# Fitting a helical minibinder to carboxymuconolactone decarboxylase

The surface covered by this binder mixes charged side chains with small nonpolar patches, spread over loops and helices near both ends of the target's sequence. The target is a carboxymuconolactone decarboxylase from Actinomycetes, and the 65-residue binder meets it mainly with the second of two helices. Every structure and outcome here comes from prediction, so effects on binding are plausible estimates rather than measurements.

Target sequence: MAHIDLGVDEALNPGIRGLMRFRPETAKPLNALAEALLRAPNSLPAGERELIAAYVSALNECQFCRDSHSAFAAAQLDEGMTLVRQVRADLDTAPVSEKLRALLRIAAATRESGLKVTIDLVDRARAHGATDVEIHDTVLIAAAFSMFNRYVDGLGTLALDDPDGYDESARRIVEHGYTDSV

Starting binder: NMTEEERQRKIEELEILVQQLQKAYNYVKDDDDAEDKEEKEEMLKKLRRKGISARDDLFYYKHRD

The two are predicted to dock like this:
């Protein structure tokens, strides 16, 4: 249960949902940011961008964001949840492209501290074909999800252990994104 | 795009649905006499998912800009 009174039944408004109902003024720009990063046209496929978000969320130990974005990634990756679990378990051996592996290392560094993103990490990503936009967006996704992780956990929101529920949310996000409910 | 009248009608339908799902969820949750605990838990999960989904739809339609 959240540390503050959200004014809603948290079982029916788990995680960030209760926070969005509590403060629609901040929910709107947060959803717009997620839309721009995770849904807008990009040379990184949406499943890989969600995987970056899920990986950062797992490193930050945010159950709600880890489970949500793992499901969203799995719904948009051919390999599904199997690949997501492999990345979370051991990035060094996960069957991802060397470009994506290098970007995930940049994301992990960003999550720890922006100052940990070294020119060597950037050069390695470039050597595997990452563009400036892809590196930019990787860093920004890692930073944004560290913010989201701290937000939902810092206010003590409910994280359900319901994989089918996260899969249902994934279908909605894939079809409608973060700003459209049609 | 949806007209304002269509949007308002959808909001009213969703408000009713949200209330109905909340009542159904509470009824099953508070049924201390349920004989099959696994069946009760599965029903609670289904009602919770429907309630979350209806509330997501309502939030979007109310705050759409």
């Amino acid at each position: 249960m959240a540390h503050i009174d959200l004014g809603v039944d948290e079982a029916l408004n788990p995680g960030i949902r209760g926070l969005m109902r509590f403060r629609p003024e901040t929910a709107k720009p947060l959803n717009a940011l997620a839309e721009a990063l995770l849904r807008a046209p990009n040379s990184l496929p949406a499943g890989e961008r969600e995987l970056i978000a899920a990986y950062v969320s797992a490193l930050n130990e945010c159950q709600f964001c880890r489970d949500s974005h793992s499901a969203f990634a799995a719904a948009q990756l051919d390999e599904g949840m199997t690949l997501v679990r492999q990345v979370r378990a051991d990035l060094d051996t996960a069957p991802v492209s060397e470009k994506l592996r290098a970007l995930l290392r940049i994301a992990a560094a960003t999550r720890e501290s922006g100052l940990k993103v070294t020119i060597d990490l950037v050069d390695r990503a470039r050597a595997h074909g990452a563009t400036d936009v892809e590196i930019h967006d990787t860093v920004l996704i890692a930073a944004a999800f560290s913010m989201f992780n701290r937000y939902v956990d810092g206010l003590g929101t409910l994280a359900l252990d319901d994989p089918d529920g996260y899969d249902e949310s994934a279908r909605r996000i894939v079809e409608h994104g973060y700003t459209d409910s049609v | 795009n949806m007209t304002e009248e269509e949007r308002q009608r959808k909001i009213e339908e969703l408000e009713i649905l949200v209330q109905q799902l909340q009542k159904a969820y509470n009824y099953v949750k508070d049924d201390d006499d349920a004989e099959d605990k696994e069946e009760k838990e599965e029903m609670l999960k289904k009602l919770r998912r429907k309630g979350i989904s209806a509330r997501d739809d309502l939030f979007y339609y109310k705050h759409r800009d």

All changes are in the binder. Each variant is built on and compared with the parent, meaning the best design so far.

## Variant 1

Q: How does the starting design respond to p.Val18Ile in helix 1 with p.Lys46Glu, p.Ile52Phe and p.Arg55Tyr in helix 2?

A: It ranks far worse, with no reliable binding pose. In the parent, binder Ile52 sits against target Leu12, Pro14 and Arg17, and binder Arg55 also touches Leu12. Aromatic rings may crowd that patch. Binder positions 18 and 46 had no lasting contacts.

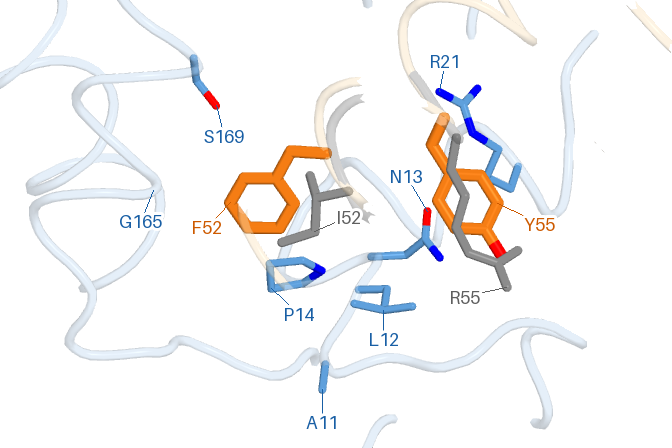
Changes p.Ile52Phe and p.Arg55Tyr near target Leu12, Pro14 and Arg21, with old side chains gray, new ones orange and target residues blue. These views use one predicted model apiece and draw its polar contacts as dashes; the text follows the consensus of the predictions, so the two can differ.

## Variant 2

Q: What follows from p.Gln22Phe, p.Arg55Leu, p.Asp56Phe and p.Tyr60Glu?

A: The calculation strongly disfavors them and cannot place the binder confidently. Phenylalanine can reproduce neither binder Gln22's hydrogen bond to target Asp9 nor binder Asp56's salt bridges to target Arg17 and Arg21. Binder Glu60 would also bring negative charge to where tyrosine met target Asp180.

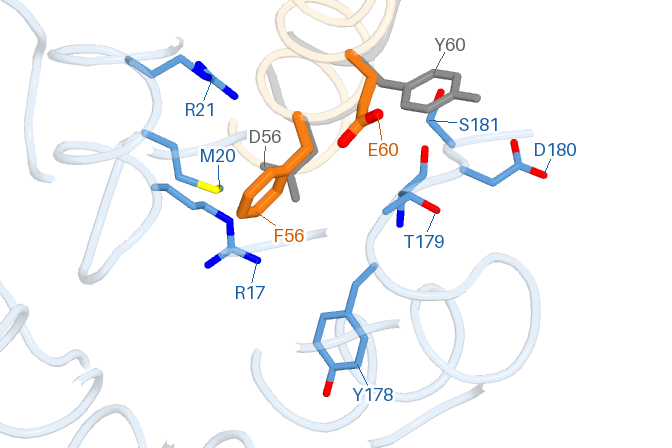
Changes p.Asp56Phe and p.Tyr60Glu, overlaid on the parent's pose, near target Arg17, Arg21 and Asp180.

## Variant 3

Q: What about p.Arg49Asn, p.Arg55Ile, p.Asp56Gln and p.Phe59Trp, all in helix 2?

A: They come out far behind in the prediction, and the pose is uncertain. Neutral amides give up binder Arg49's salt bridges to target Asp162 and Asp164, along with those of binder Asp56. That could suffice, though enlarging binder Phe59 against target Arg21 may contribute.

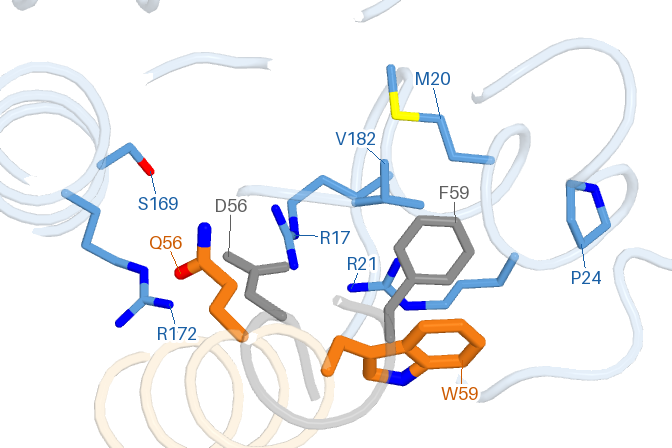
Changes p.Asp56Gln and p.Phe59Trp near target Arg17, Arg21 and Pro24.

## Variant 4

Q: How do p.Gln22His, p.Asp56Leu, p.Tyr61Arg and p.Arg64Glu fare?

A: They are predicted to destabilize the complex greatly, leaving no dependable pose. Binder positions 61 and 64 had no steady contacts, so suspicion falls on the others. Leucine cannot pair with the target's arginines, and histidine may not reach target Asp9 as glutamine does.

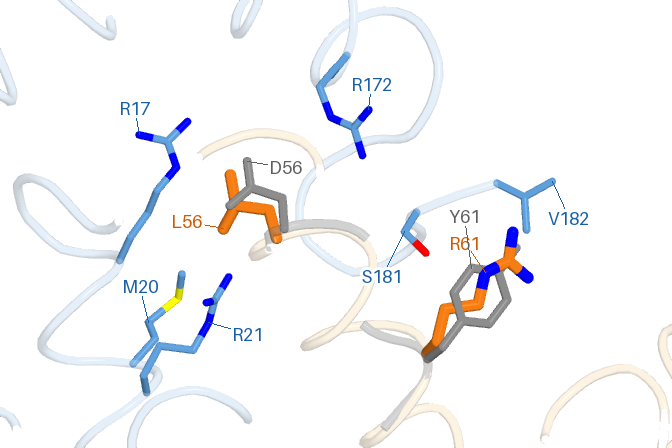
Changes p.Asp56Leu and p.Tyr61Arg, overlaid on the parent's pose, near target Arg17, Arg21 and Val182.

## Variant 5

Q: What is the effect of p.Gln22Asp, p.Arg49Lys and p.Arg55Phe?

A: Affinity is expected to fall sharply, and no convincing pose emerges. Binder Asp22 would face target Asp9, like charge against like. Lysine keeps binder position 49 positive but lacks arginine's broad guanidinium group, while a ring at 55 alters the packing on target Leu12. Their effects cannot be separated.

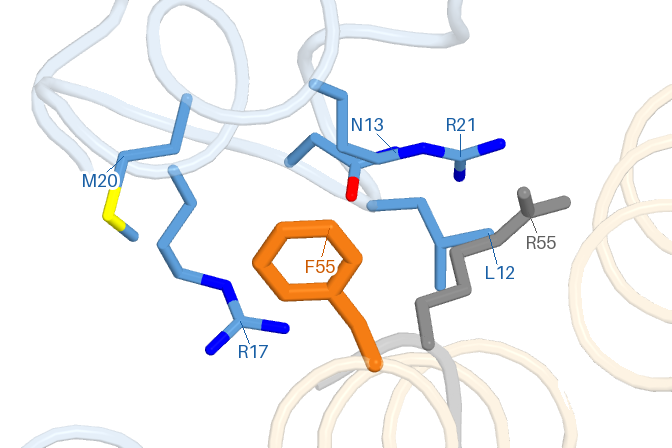
Change p.Arg55Phe near target Leu12, Arg17 and Arg21.

## Variant 6

Q: Where do p.Gln22Phe, p.Arg48Asn, p.Arg49Ser and p.Arg55Lys leave the design?

A: Far behind the parent in the prediction, without a trustworthy pose. Binder Arg48 lays its long side chain against target Ala11, Leu12 and Leu160, while binder Arg49 pairs with target aspartates. Short, neutral replacements probably sacrifice both roles, and Phe22 again cannot hydrogen-bond to target Asp9.

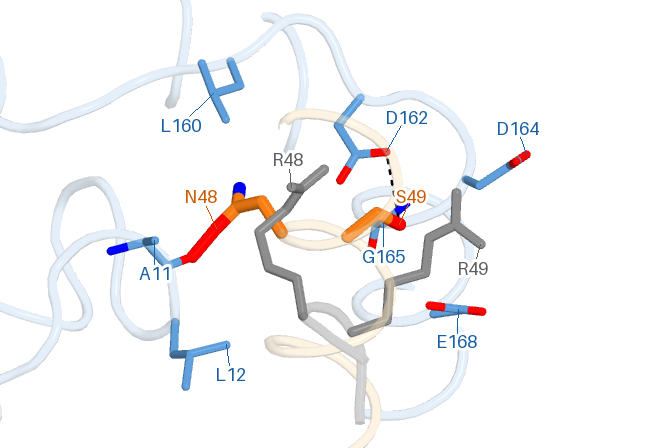
Changes p.Arg49Ser and p.Arg48Asn near target Leu12, Leu160, Asp162 and Asp164.

## Variant 7

Q: What happens with p.Ser53Asn and p.Tyr60His in helix 2, plus p.His63Tyr and p.Arg64Pro in the tail?

A: The calculation favors this set. Binder Ser53 hydrogen-bonded only to target Arg172. Asn53 reaches target Glu168 while packing against Arg172 and bonding to it through its backbone, and an amide, being both donor and acceptor, suits these mixed charges. Binder His60 keeps the contact with target Asp180 and adds packing and a backbone hydrogen bond to Ser181.

The previously unengaged tail now rests Tyr63 on target Pro24 and offers Pro64's backbone to target Lys28. Binder Asp57 and Tyr61 pick up target Val182, although binder Arg49 loses its bridge to target Asp164. The wider footprint plausibly explains the gain, with no single change isolated. This variant becomes the parent.

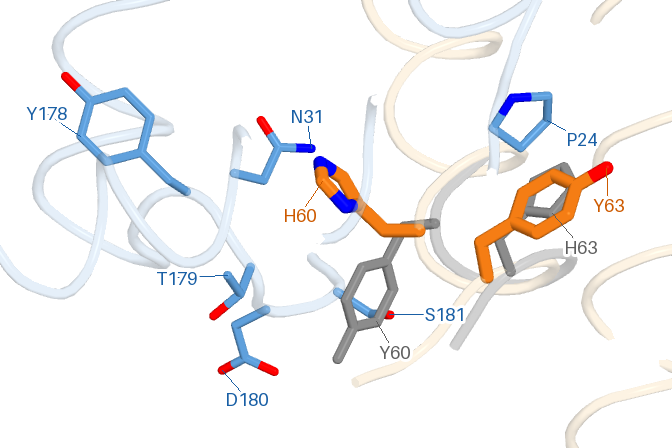
Changes p.Tyr60His and p.His63Tyr near target Pro24, Asp180 and Ser181.

## Variant 8

Q: How does the new parent take p.Arg48Thr and p.Asn53Lys?

A: The variant ranks much worse, and its placement is unreliable. Threonine is probably too short to cover the nonpolar patch under binder Arg48. Binder Lys53 might suit target Glu168, but would put positive charge beside target Arg172.

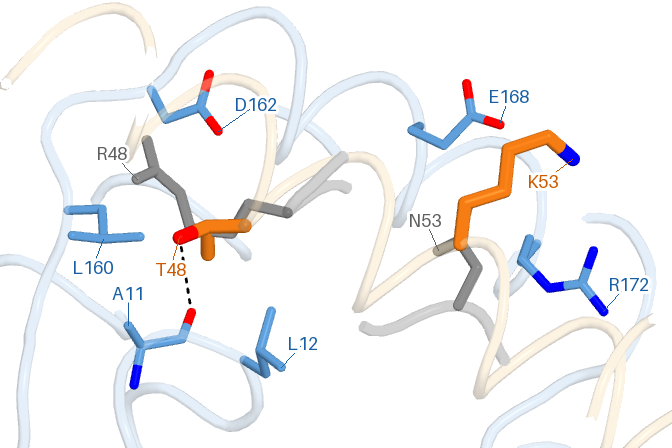
Changes p.Arg48Thr and p.Asn53Lys near target Leu12, Leu160, Glu168 and Arg172.

## Variant 9

Q: What do p.Asp56Trp and, at the C-terminus, p.Asp65Tyr do?

A: They are expected to reduce affinity greatly. Binder Trp56 packs on target Arg17 and Met20 but forfeits the salt bridge to Arg17. Binder Tyr65 still touches target Thr179, without aspartate's hydrogen bond. Binder Asn53 gains a bond to target Arg17, yet helix 1 loses contacts with target Asp9, Ala11 and Leu12. Added bulk apparently does not repay these losses.

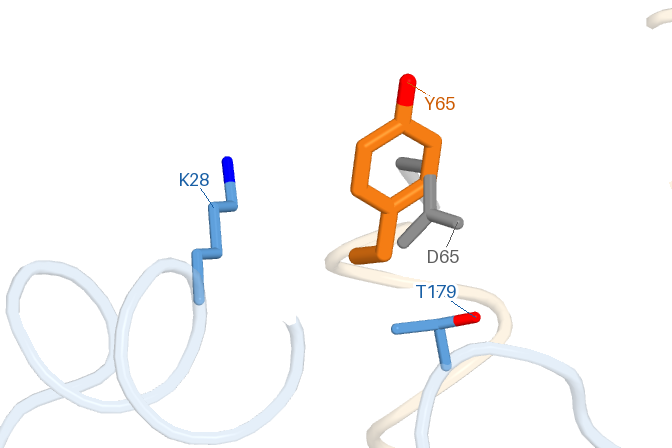
Change p.Asp65Tyr near target Lys28 and Thr179.

## Variant 10

Q: What comes of p.Arg9Ala in helix 1 with p.Asp65Asn?

A: The pair is predicted to stabilize the complex. Binder Asn65 trades the hydrogen bond to target Thr179 for one to the backbone of target Lys28, and packs against both. Unlike a charged aspartate, its amide can donate to a backbone carbonyl. Binder position 9 has no lasting contact either way, but an indirect contribution remains possible. Both changes carry forward.

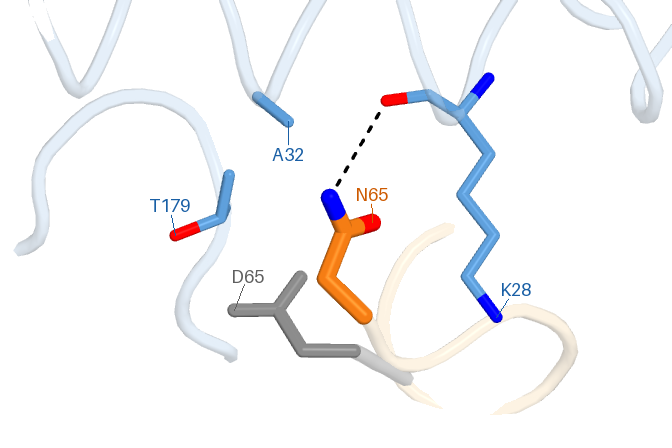
Change p.Asp65Asn near target Lys28, Ala32 and Thr179.

## Variant 11

Q: How do p.Glu12Ala and p.Lys23Gln in helix 1 combine with p.Arg55Gly?

A: They come out ahead in the prediction. Binder Gly55 gives up arginine's packing on target Leu12 but keeps the parent's backbone hydrogen bond to target Arg21. Binder Gln22 now packs on target Asp9 and Leu12, and binder His60 on target Thr179.

Glycine usually costs helix stability, but removing a long, positive side chain near target Arg21 may let the binder settle closer. The helix 1 changes make no steady contacts, though they cannot be denied a share. This is the new parent.

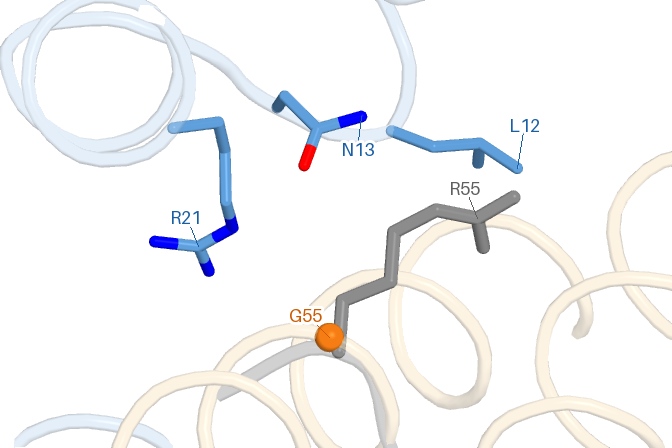
Change p.Arg55Gly near target Leu12, Asn13 and Arg21.

## Variant 12

Q: What results from p.Gln22Ser, p.Ile52Phe and p.Asp56Gln?

A: The calculation heavily disfavors them. Binder Ser22 keeps the bond to target Asp9 but no longer touches Leu12. Binder Phe52 leaves target Leu12 and Pro14, lying against Arg17 and Ser169. Binder Gln56 swaps its salt bridges for a hydrogen bond to target Arg172. New polar contacts elsewhere, including binder Asn26 to target Asp9, seem not to offset the lost packing and charge pairing.

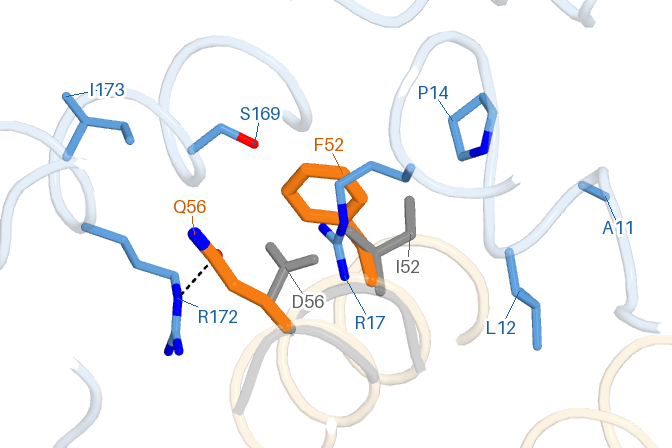
Changes p.Ile52Phe and p.Asp56Gln near target Leu12, Pro14, Arg17 and Arg172.

## Variant 13

Q: How does a variant with p.Leu21Asn, p.Asp57His, p.Tyr61Ile and p.Asn65Arg compare?

A: It ranks far worse. Binder His57 bonds to the backbone of target Val182 but loses the salt bridge to target Arg172, and binder Asn53 also loosens its hold on that arginine. Binder Ile61 only grazes target Ser181, where tyrosine packed. Contacts at binder positions 21 and 65 hardly change, making the losses around target Arg172 a likely cause.

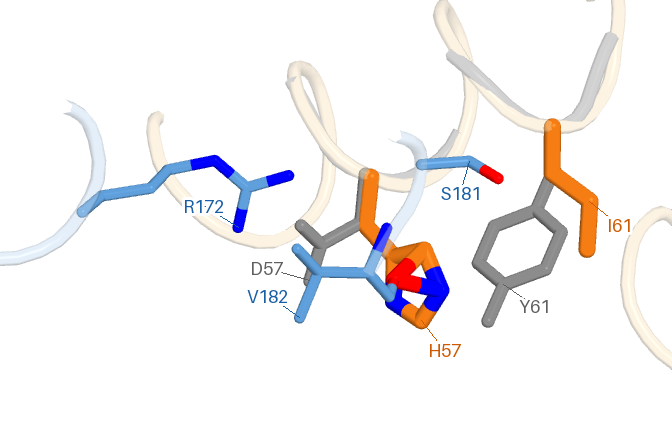
Changes p.Asp57His and p.Tyr61Ile near target Arg172, Ser181 and Val182.

## Variant 14

Q: What is the outcome of p.Tyr27Ala in helix 1 with p.Asn53His?

A: A large drop in affinity is expected, and the pose becomes uncertain. Binder Tyr27 had no steady contact, whereas binder Asn53 hydrogen-bonded to target Glu168 and Arg172. Histidine's larger, rigid ring may be unable to satisfy both.

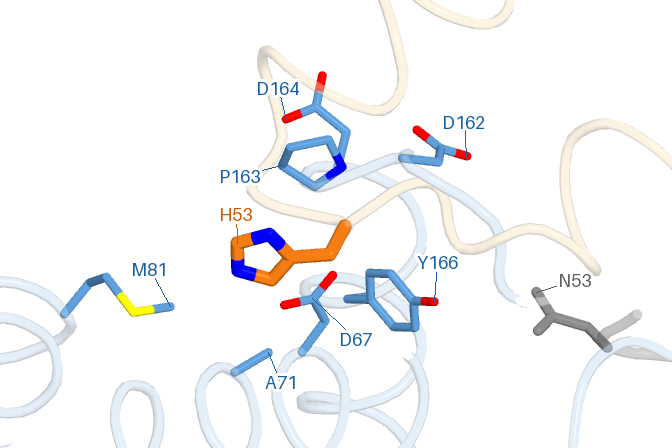
Change p.Asn53His, overlaid on the parent's pose, with target residues including Asp162, Asp164 and Tyr166.

## Variant 15

Q: What do p.Asn1Ser at the N-terminus and p.Gly51Ala in helix 2 bring?

A: The ranking is essentially unchanged. Binder Ala51 packs its methyl group on target Leu12, which glycine only brushed, while position 1 stays unengaged. The extra contact brings no clear predicted benefit, so the parent stays.

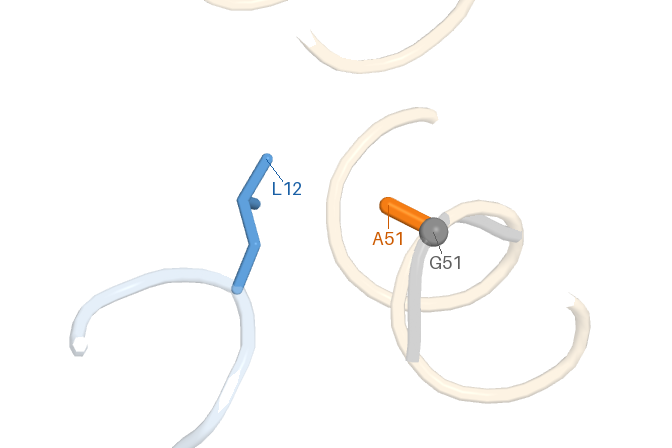
Change p.Gly51Ala beside target Leu12.

## Variant 16

Q: And p.Asn1Ser and p.Gly51Ala together with p.Tyr27Ala?

A: This comes out level with the parent in the prediction and is not kept. Binder Ala51 again meets target Leu12, and binder Phe59 loses its packing on target Arg21. Since the noncontacting Ala27 is tolerated here, His53 was probably responsible for variant 14's decline.

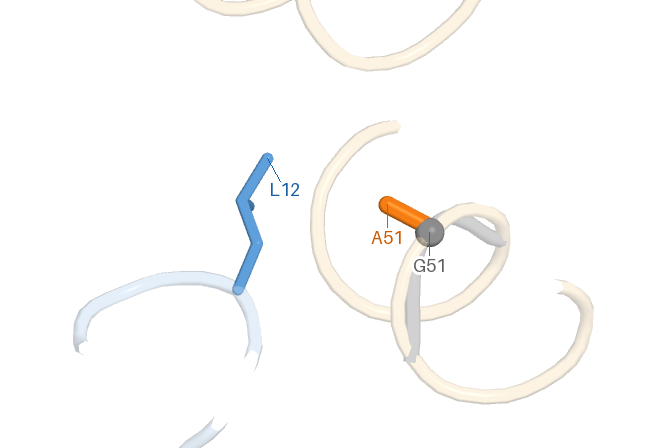
Change p.Gly51Ala with target Leu12.

## Variant 17

Q: What if p.Gly51Ala accompanies p.Asp32Lys, in the loop between the helices?

A: The calculation shows no real preference, and the parent remains. Binder Ala51 makes the same contact with target Leu12, and the reversed charge at binder position 32 finds no steady partner.

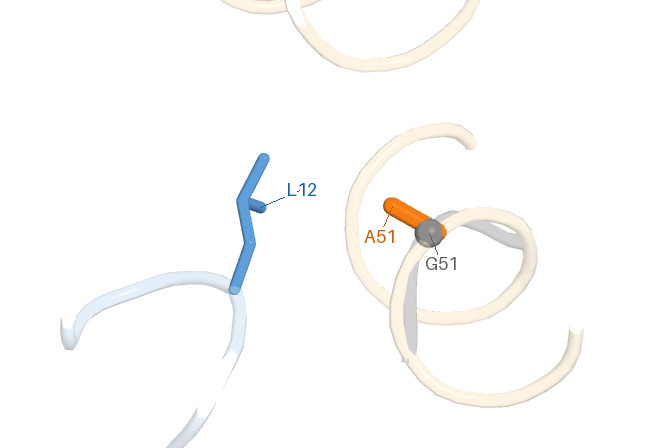
Change p.Gly51Ala next to target Leu12.

## Variant 18

Q: How does p.Asp32Lys do with p.Lys37Pro, early in helix 2?

A: Predicted stability of the complex is about the same. Neither position engages the target before or after, and proline is often tolerated near the start of a helix. Neither change is adopted.

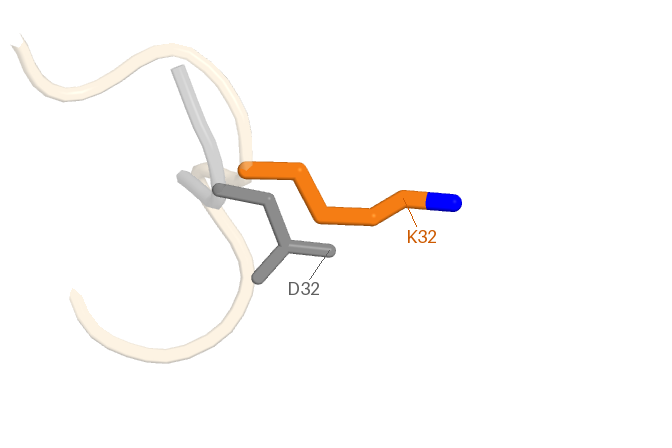
Change p.Asp32Lys, with no target residue near enough to draw.

## The final design

The best design is variant 11, which ranks far better than the start and has a confidently predicted interface. It carries p.Arg9Ala, p.Glu12Ala, p.Lys23Gln, p.Ser53Asn, p.Arg55Gly, p.Tyr60His, p.His63Tyr, p.Arg64Pro and p.Asp65Asn.

Final binder: NMTEEERQAKIAELEILVQQLQQAYNYVKDDDDAEDKEEKEEMLKKLRRKGINAGDDLFHYKYPN

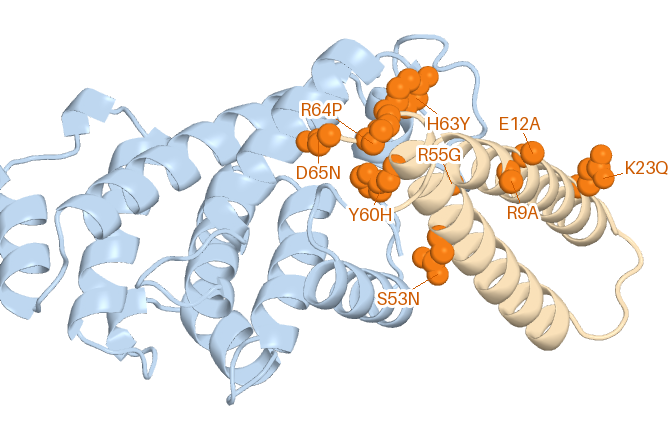
The final complex, with the target pale blue, the binder pale orange and side chains that differ from the start as orange spheres.

## What this target wants

The predictions favor matched charges along helix 2: binder Asp56 against target Arg17 and Arg21, Asp57 against target Arg172, and Arg48 and Arg49 by target Asp162. Between target Glu168 and Arg172, they favor a compact, neutral hydrogen-bonding residue such as binder Asn53.

Around target Leu12, the favored design packs binder Tyr25, Ile52, the stem of Arg48 and Gln22, which also bonds to target Asp9. Binder position 55 needs no side chain, and 51 accepts glycine or alanine. Farther along, binder Phe59 and Tyr63 cover the target helix around Pro24, and Pro64's backbone bonds to target Lys28. Binder His60, Tyr61 and Asn65 rest on the target loop from Thr179 to Ser181.

The predictions argue against removing the charges at binder positions 56 and 57, shortening Arg48 or Arg49, and placing phenylalanine at 52 or lysine or histidine at 53. These changes were always tested alongside others, so each warning is an inference from the combinations.